This site on a Knr4/Smi1-like domain-containing protein asks a binder to satisfy several kinds of chemistry at once. Small hydrophobic patches lie among acidic side chains, a glycine-rich loop offers mostly backbone, and arginines add positive charge. A minibinder has to cover the nonpolar surface without stranding polar groups away from water or a partner.

Target sequence: MTCEEIFPAAPPSRLTELEQRLGAKLPDAYRAYLGTQDGGALAGYNNVGIEVIFGVGEVPRWASLWRSLDSSGDVIPEGCIPVGADGGGGLFLLAVTGEDRGAVWYQSSELEEDDSGVVFPVVRDRLAGTWGEFLSSIGPLEDRRT

Starting binder: GPLRLRIRLDRRKGRLFLQDEEGDPVPIMAIKLSKVNIEEGEPITVFLVLDGKAYKVTAKLEIVSPTEVVARVLSAEPVKVRR

Modelled complex:
Amino acid sequence: MTCEEIFPAAPPSRLTELEQRLGAKLPDAYRAYLGTQDGGALAGYNNVGIEVIFGVGEVPRWASLWRSLDSSGDVIPEGCIPVGADGGGGLFLLAVTGEDRGAVWYQSSELEEDDSGVVFPVVRDRLAGTWGEFLSSIGPLEDRRT
Amino acid sequence: GPLRLRIRLDRRKGRLFLQDEEGDPVPIMAIKLSKVNIEEGEPITVFLVLDGKAYKVTAKLEIVSPTEVVARVLSAEPVKVRR
């Protein structure tokens, strides 16, 4: 995984602030990640399409987890937080509570309405069971055949 | 009165993004060009998240310049999204 920009480690106070707002502890791997680097921008295309990993400290607005929470509230599932985005407004979500705590999901920006008038994201796919697995899964888009 | 949304093309990423009537960015989803048929004529219906809330929006697109399209909102109804 190649990043164009990596943000400095999040201050512990911002991690605590996030947990207080959520009423839940962050999964250990994700909390450790933010304490080492507070998100970043990814270079080039990759297999998952992630362009930014959000941060909670001194980060640009386009990389702010706080801004994403506020701007996407209605589409963020309960018990999840937005941890990144693709280039089309799709969100990478981390489950912070519940049976699937620690899992990373992808949710498309596109919404559909079913016959009953229920609105839902067109895509919502589970990508990994932990933050560490998710990060390890990010690789080149191109076929690696020789 | 109807809400008017400005749509600007991000030429580096080939995407549309929305602005309110004041020109302030609406911090919501980018709409991929491949998913929007930009033609003047019949209204389009899309789902947008505006200021954290989801809406079913019907709008007419008006081409203002080579780099700017304005969506003139005809209706915007709050919707419940399956969370």

All the structures and binding effects described here are computed, and none is measured. Each design is made from the best so far, the incumbent, and compared with it. Changes are always to the binder.

## Design 1: R82K

Binder R82, in the C-terminal tail, forms a salt bridge with target D114, lies against V118 and F120, and makes backbone hydrogen bonds to V119 and R124. Swap in R82K and predicted binding ends up much like the incumbent's, so the start stays. Lysine keeps only the V118 packing and the V119 backbone bond, which suggests that the salt bridge is dispensable.

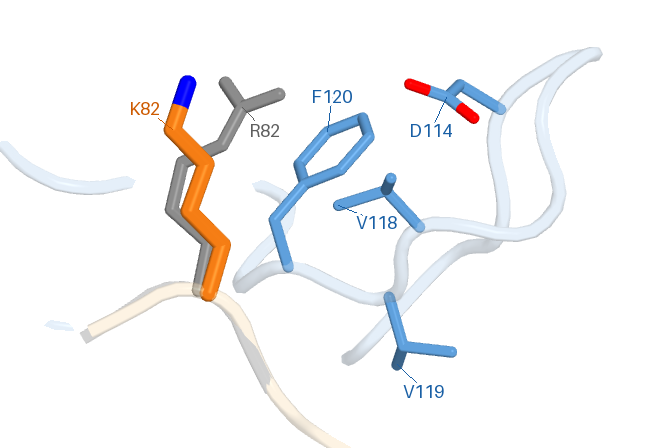
R82K with target D114, V118, V119 and F120, showing the old side chain in gray, the new in orange and target residues in blue. Throughout, dashed lines are the polar contacts of just the one model drawn; only those that persist from model to model count as bonds in the text.

## Design 2: K35R+V49Y+V79M

Binder loop residues K35 and V79 meet target E110 and V119 respectively, while V49, on strand 4, rests on target V75. With all three changed, the predicted outcome is a steep decline. The binder cannot be placed reliably. Tyrosine may be too bulky at position 49, but no change can be blamed individually.

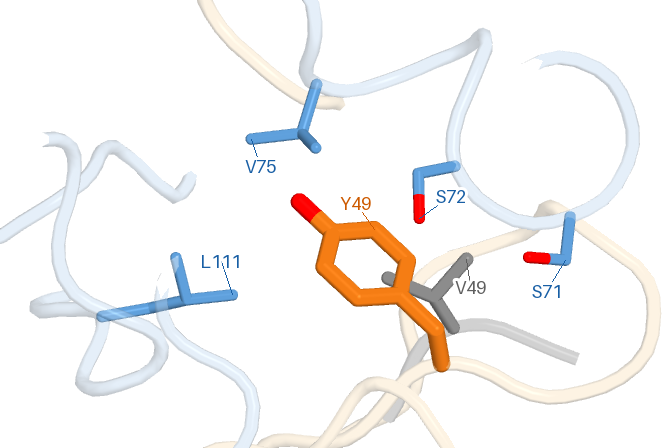
V49Y with target S71, S72, V75 and L111.

## Design 3: A54V

On binder strand 5, A54 touches target D74 and hydrogen-bonds to it through the backbone. A54V is predicted to disfavor complex formation. There is no trustworthy pose to inspect, though a branched side chain may be awkward beside D74 in this background.

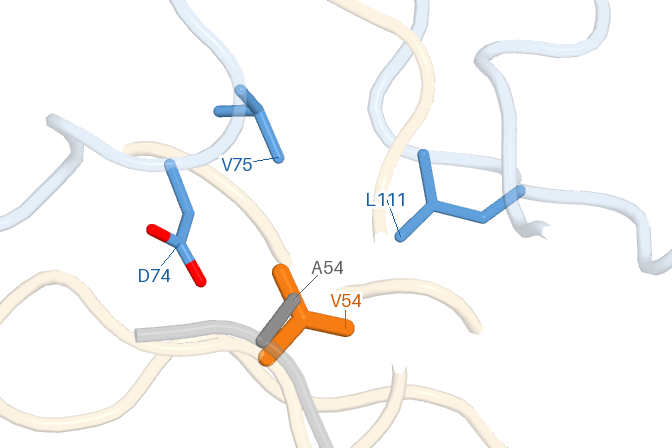
A54V with target D74, V75 and L111.

## Design 4: K35Y

Here tyrosine replaces the binder lysine that pairs with target E110. The K35Y variant is computed to perform on par with the incumbent. Tyrosine finds no lasting partner. Binder E22 gains a salt bridge to target R61, and binder R82 loses its own to target D114. The E110 pairing appears inessential.

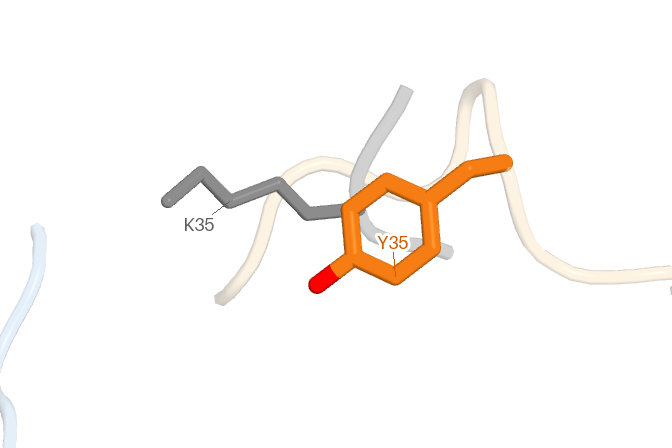
K35Y with the old binder laid onto the new pose and no target residue near enough to draw.

## Design 5: A30S

Binder A30, on strand 3, sits against G88 in the target's glycine-rich loop. In predicted binding, A30S leaves the binder level with the incumbent. Serine hydrogen-bonds to the G88 backbone, perhaps just repaying the cost of taking its hydroxyl out of water.

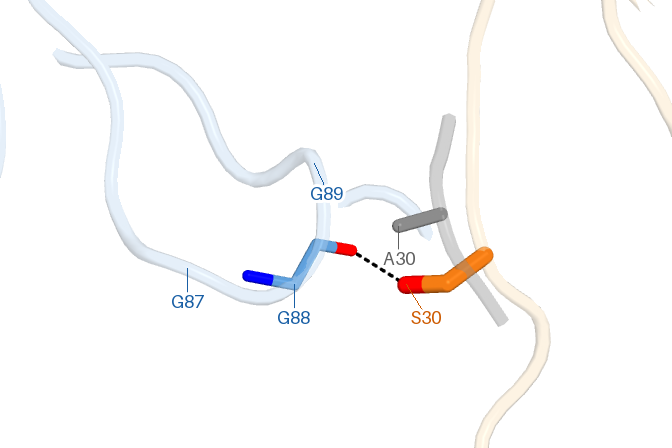
A30S with target G87, G88 and G89.

## Design 6: P27L

The ring of binder P27, in a loop, leans on target S71. The computed outlook for P27L is neutral. Leucine holds no steady contact, but neighboring I28 now meets target G89, so one small contact may be standing in for another.

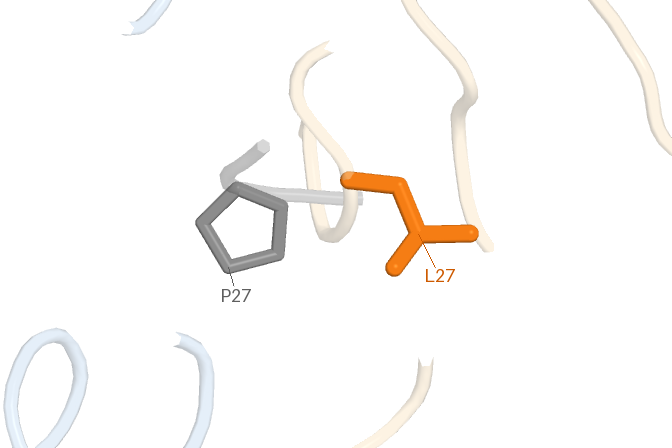
P27L with the old binder superposed on the new pose and no target residue within drawing range.

## Design 7: L61I

Binder L61, on strand 5, has no persistent contact with the target. Swap in L61I and the binder is expected to bind about as before. Isoleucine makes none either, which probably explains the indifference. Elsewhere, binder V49 picks up target S72 and the salt bridge to target D114 lapses.

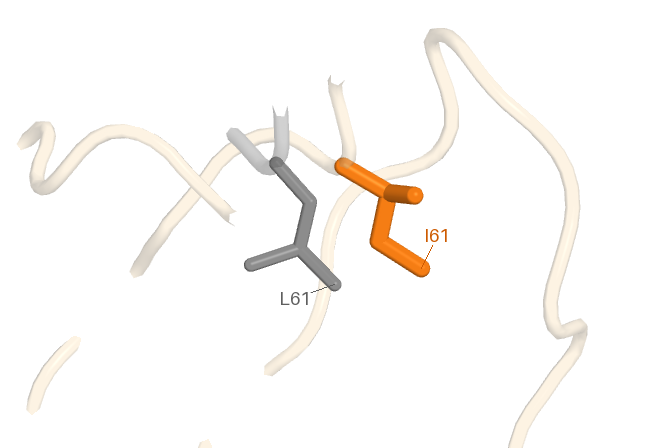
L61I, with no target residue close enough to show.

## Design 8: R83W

The binder's last residue, R83, hydrogen-bonds to the backbone of target I76 and touches P77. Changing it to tryptophan brings no appreciable difference in predicted binding. The indole contacts target P77, L93, W105, Q107, P121 and R124, with a hydrogen bond to Q107. However, the pose shifts, bringing binder D10 near the like charge of target D86 and breaking the bridge to target D114. These costs may cancel the added packing.

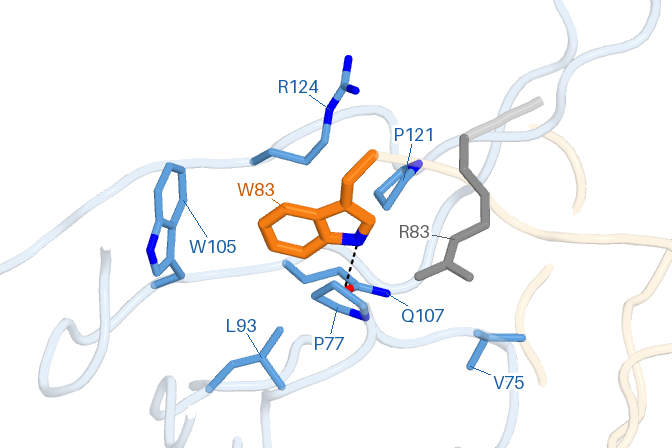
R83W with target V75, P77, L93, W105, Q107, P121 and R124, the old binder laid onto the new pose.

## Design 9: R15I+M29L+A54V

Binder R15, on strand 2, grazes target G87 and G88, loop residue M29 grazes target G88 and S109, and A54 sits on target D74. Together the changes are predicted to leave complex formation about unaffected, so the start remains the incumbent.

I15 stays marginal and L29 has no stable contact. V54 keeps the target D74 interactions and reaches L111, while binder V49 and V81 lose target V75. Since A54V alone fares worse, its companions seem to compensate, perhaps by letting the binder settle differently.

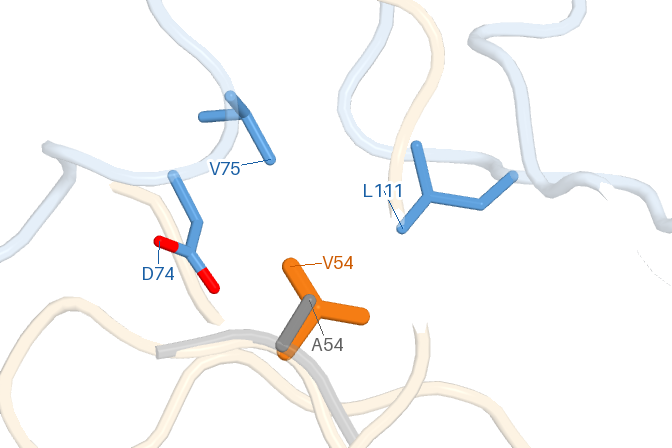
A54V in the combined design, with target D74, V75 and L111.

## Design 10: P25D

Binder P25 lies in a loop and has no regular target partner. The P25D variant is predicted to perform far better than the incumbent, and it is carried forward.

The D25 backbone hydrogen-bonds to target R67. Binder K13 and R15 gain bonds to the backbone of target G87 and G88 respectively, and binder E22 meets target R61. Backbone bonds from binder G52 to target S71 and from binder A54 to target D74 are lost. Removing proline may free the loop, while a negative charge plausibly suits the target's arginines.

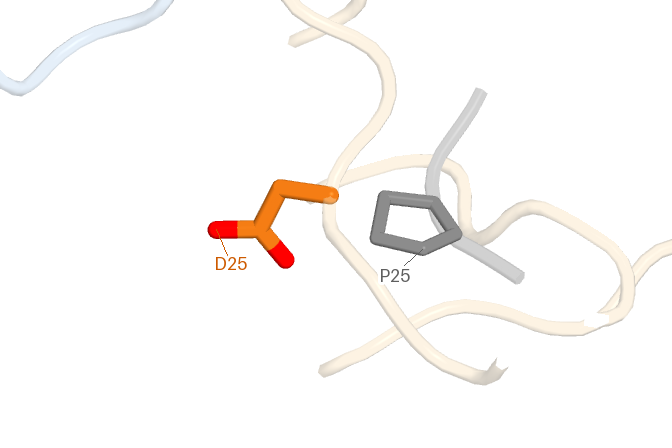
P25D with the old binder overlaid on the new pose and no target residue close enough to draw.

## Design 11: F17P+K35N+F47H

Binder F17, on strand 2, covers target G87 and G88, and binder K35 now lacks a steady partner. F47, on strand 4, spans target L111, E112, E113 and V119. In modelled binding, these changes make the binder inferior to the incumbent.

The pose moves. H47 hydrogen-bonds to target L111 and E113, but P17 and N35 hold nothing, and binder K13 and R15 lose their bonds to the glycine-rich loop. Proline, which removes an aromatic face and suits strands poorly, is a plausible culprit, though it is not tested alone.

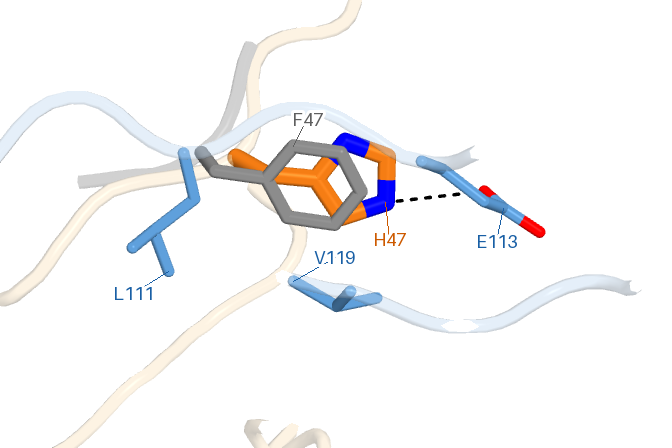
F47H with target L111, E113 and V119, the old binder laid onto the new pose.

## Design 12: R83M

In the incumbent, binder R83 makes only a backbone hydrogen bond to target R124. The predicted outlook for R83M is neutral, and arginine stays. Methionine retains that bond and adds contact with target V75, P77 and P121. Extra packing again buys little, possibly because ordering a chain end has its own cost.

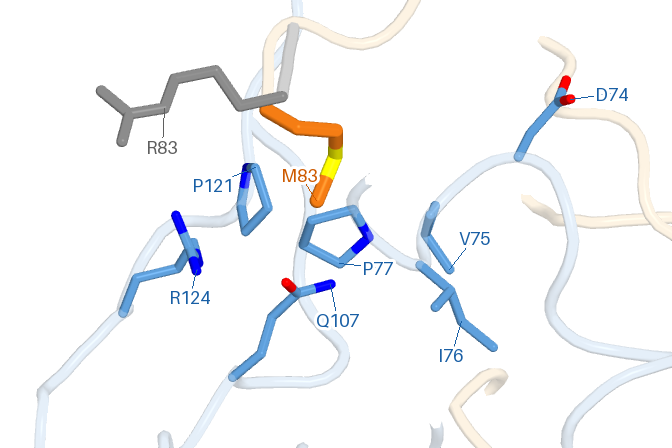
R83M with target D74, V75, I76, P77, Q107, P121 and R124.

## Design 13: A54E

Binder A54 now only brushes target D74 and V75. Swap in A54E and the predicted binding ends up far weaker. No dependable pose emerges, but a longer, negatively charged side chain beside D74 would likely bring both crowding and repulsion.

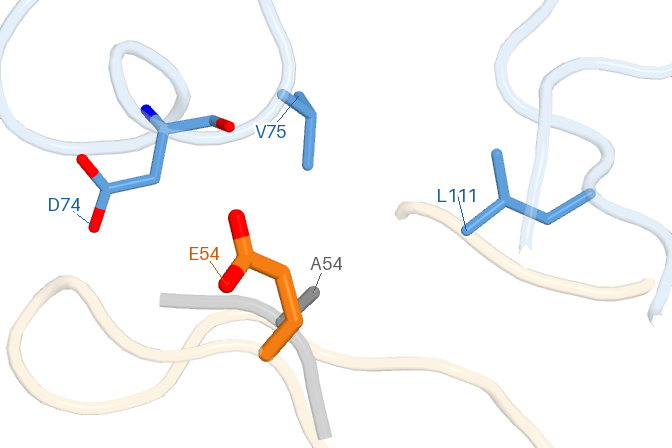
A54E with target D74, V75 and L111.

## Design 14: I28Q+F47L+V79K

Binder loop residue I28 nestles among target S72, V75, L91 and S109. Binder F47 covers target L111 through E113 and shares target V119 with binder V79. With all three changed, the computed outcome is an improvement, giving a new incumbent.

Q28 keeps target V75 and L91 and adds a main-chain hydrogen bond with G89. L47 preserves the phenylalanine's contacts. K79 still touches target V119 while forming a salt bridge with E113 and a hydrogen bond to the G117 backbone. Adding polar bonds while keeping most of the packing probably helps, although the credit cannot be divided.

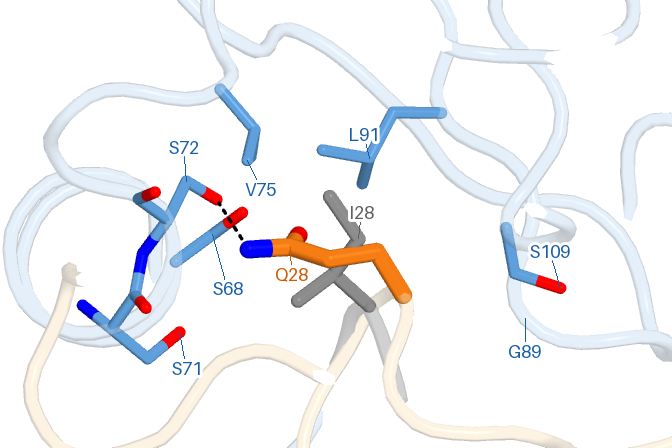
I28Q with target S68, S71, S72, V75, G89, L91 and S109.

## Design 15: V26I

Binder loop residue V26 skims target R67 and S71. V26I is expected to leave complex formation essentially unaffected, and it is not kept. Isoleucine is just as peripheral, so the extra carbon apparently finds nothing to fill.

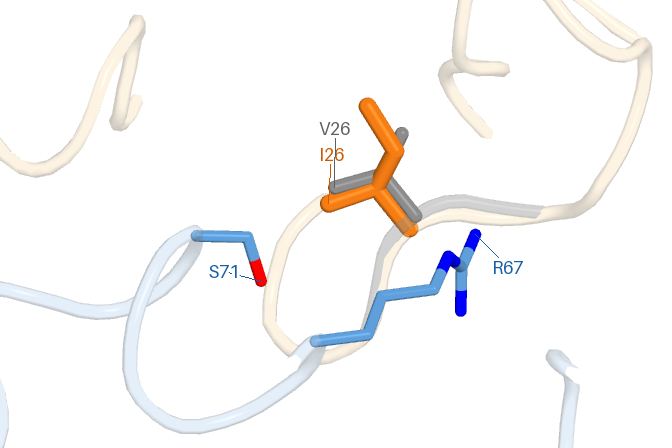
V26I with target R67 and S71.

## Design 16: M29N

Binder M29 has only glancing contact with target G89. The M29N variant performs far better in the prediction and becomes the incumbent.

The N29 backbone hydrogen-bonds to target S109. Binder Q28 gains a bond to the target G89 backbone and contact with Q107, and binder P27 reaches target L91, although binder R83 leaves target P77. Asparagine may favor a loop shape that seats its neighbors better. Leucine, tried here only in combination, gave no such gain.

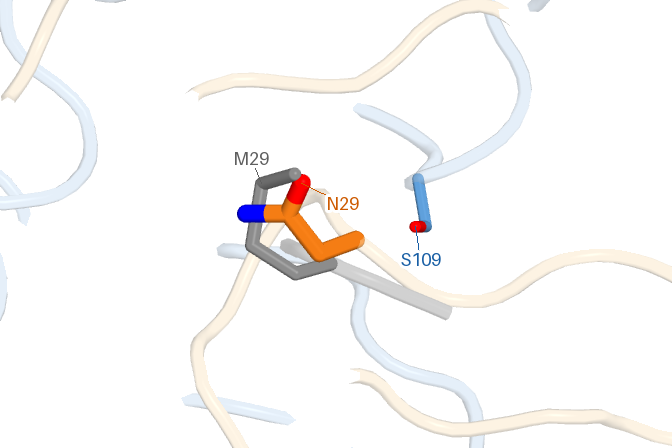
M29N with target S109.

## Design 17: D25A

Binder D25 contacts target R67 through its own backbone. In predicted binding, D25A makes the binder inferior to the incumbent, so aspartate stays. Alanine keeps that bond, while binder Q28 loses a hydrogen bond to target G89. The aspartate side chain therefore seems to contribute, perhaps through longer-range attraction or loop shape, though the contacts do not settle which.

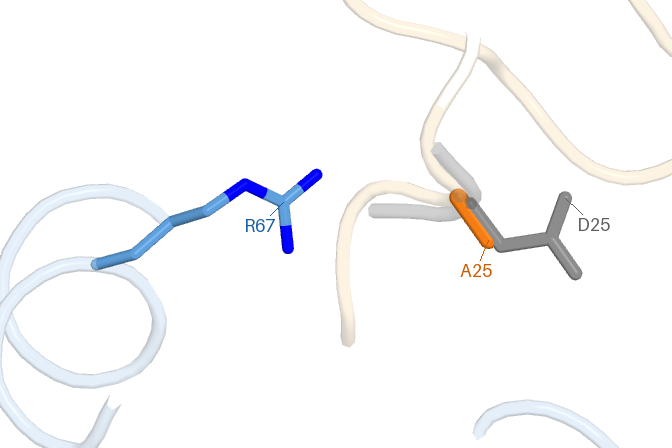
D25A with target R67.

## What the target wants

The best overall is design 16, which carries P25D+I28Q+M29N+F47L+V79K. It is predicted to bind far better than the start, with a confidently modelled interface.

Final binder: GPLRLRIRLDRRKGRLFLQDEEGDDVPQNAIKLSKVNIEEGEPITVLLVLDGKAYKVTAKLEIVSPTEVVARVLSAEPKKVRR

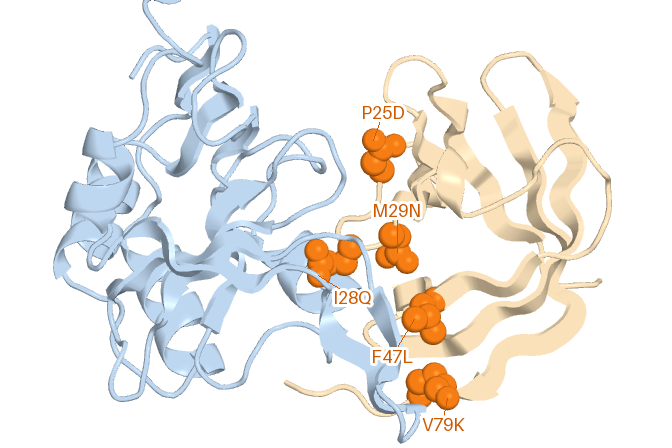
The final complex, with the target pale blue, the binder pale orange and side chains that differ from the start as orange spheres.

The predictions most clearly favor small polar residues in one binder loop: aspartate at 25 and asparagine at 29, whose backbones bond to target R67 and S109 respectively. Binder D20 and D24 supply salt bridges to the target's arginines, and glutamine at 28 combines packing with hydrogen bonding. Binder K13, R15 and the aromatic F17 engage the glycine-rich loop.

The favored design also places medium-sized aliphatic residues at 47 and 49, over target L111, V119 and V75. Basic residues answer the target's acids: binder K32 pairs with target E110, K53 with D74, and K56 and K79 with E113. Backbone bonds fasten binder G52 to target S71 and D74, and the tail to target V119.

The predictions favor keeping binder position 54 small and, above all, avoiding glutamate there. They warn more tentatively against proline at 17 and tyrosine at 49, each seen only in combination. Extra hydrophobic bulk at 83 and conservative changes at 26, 61 and 82 offer little expected gain.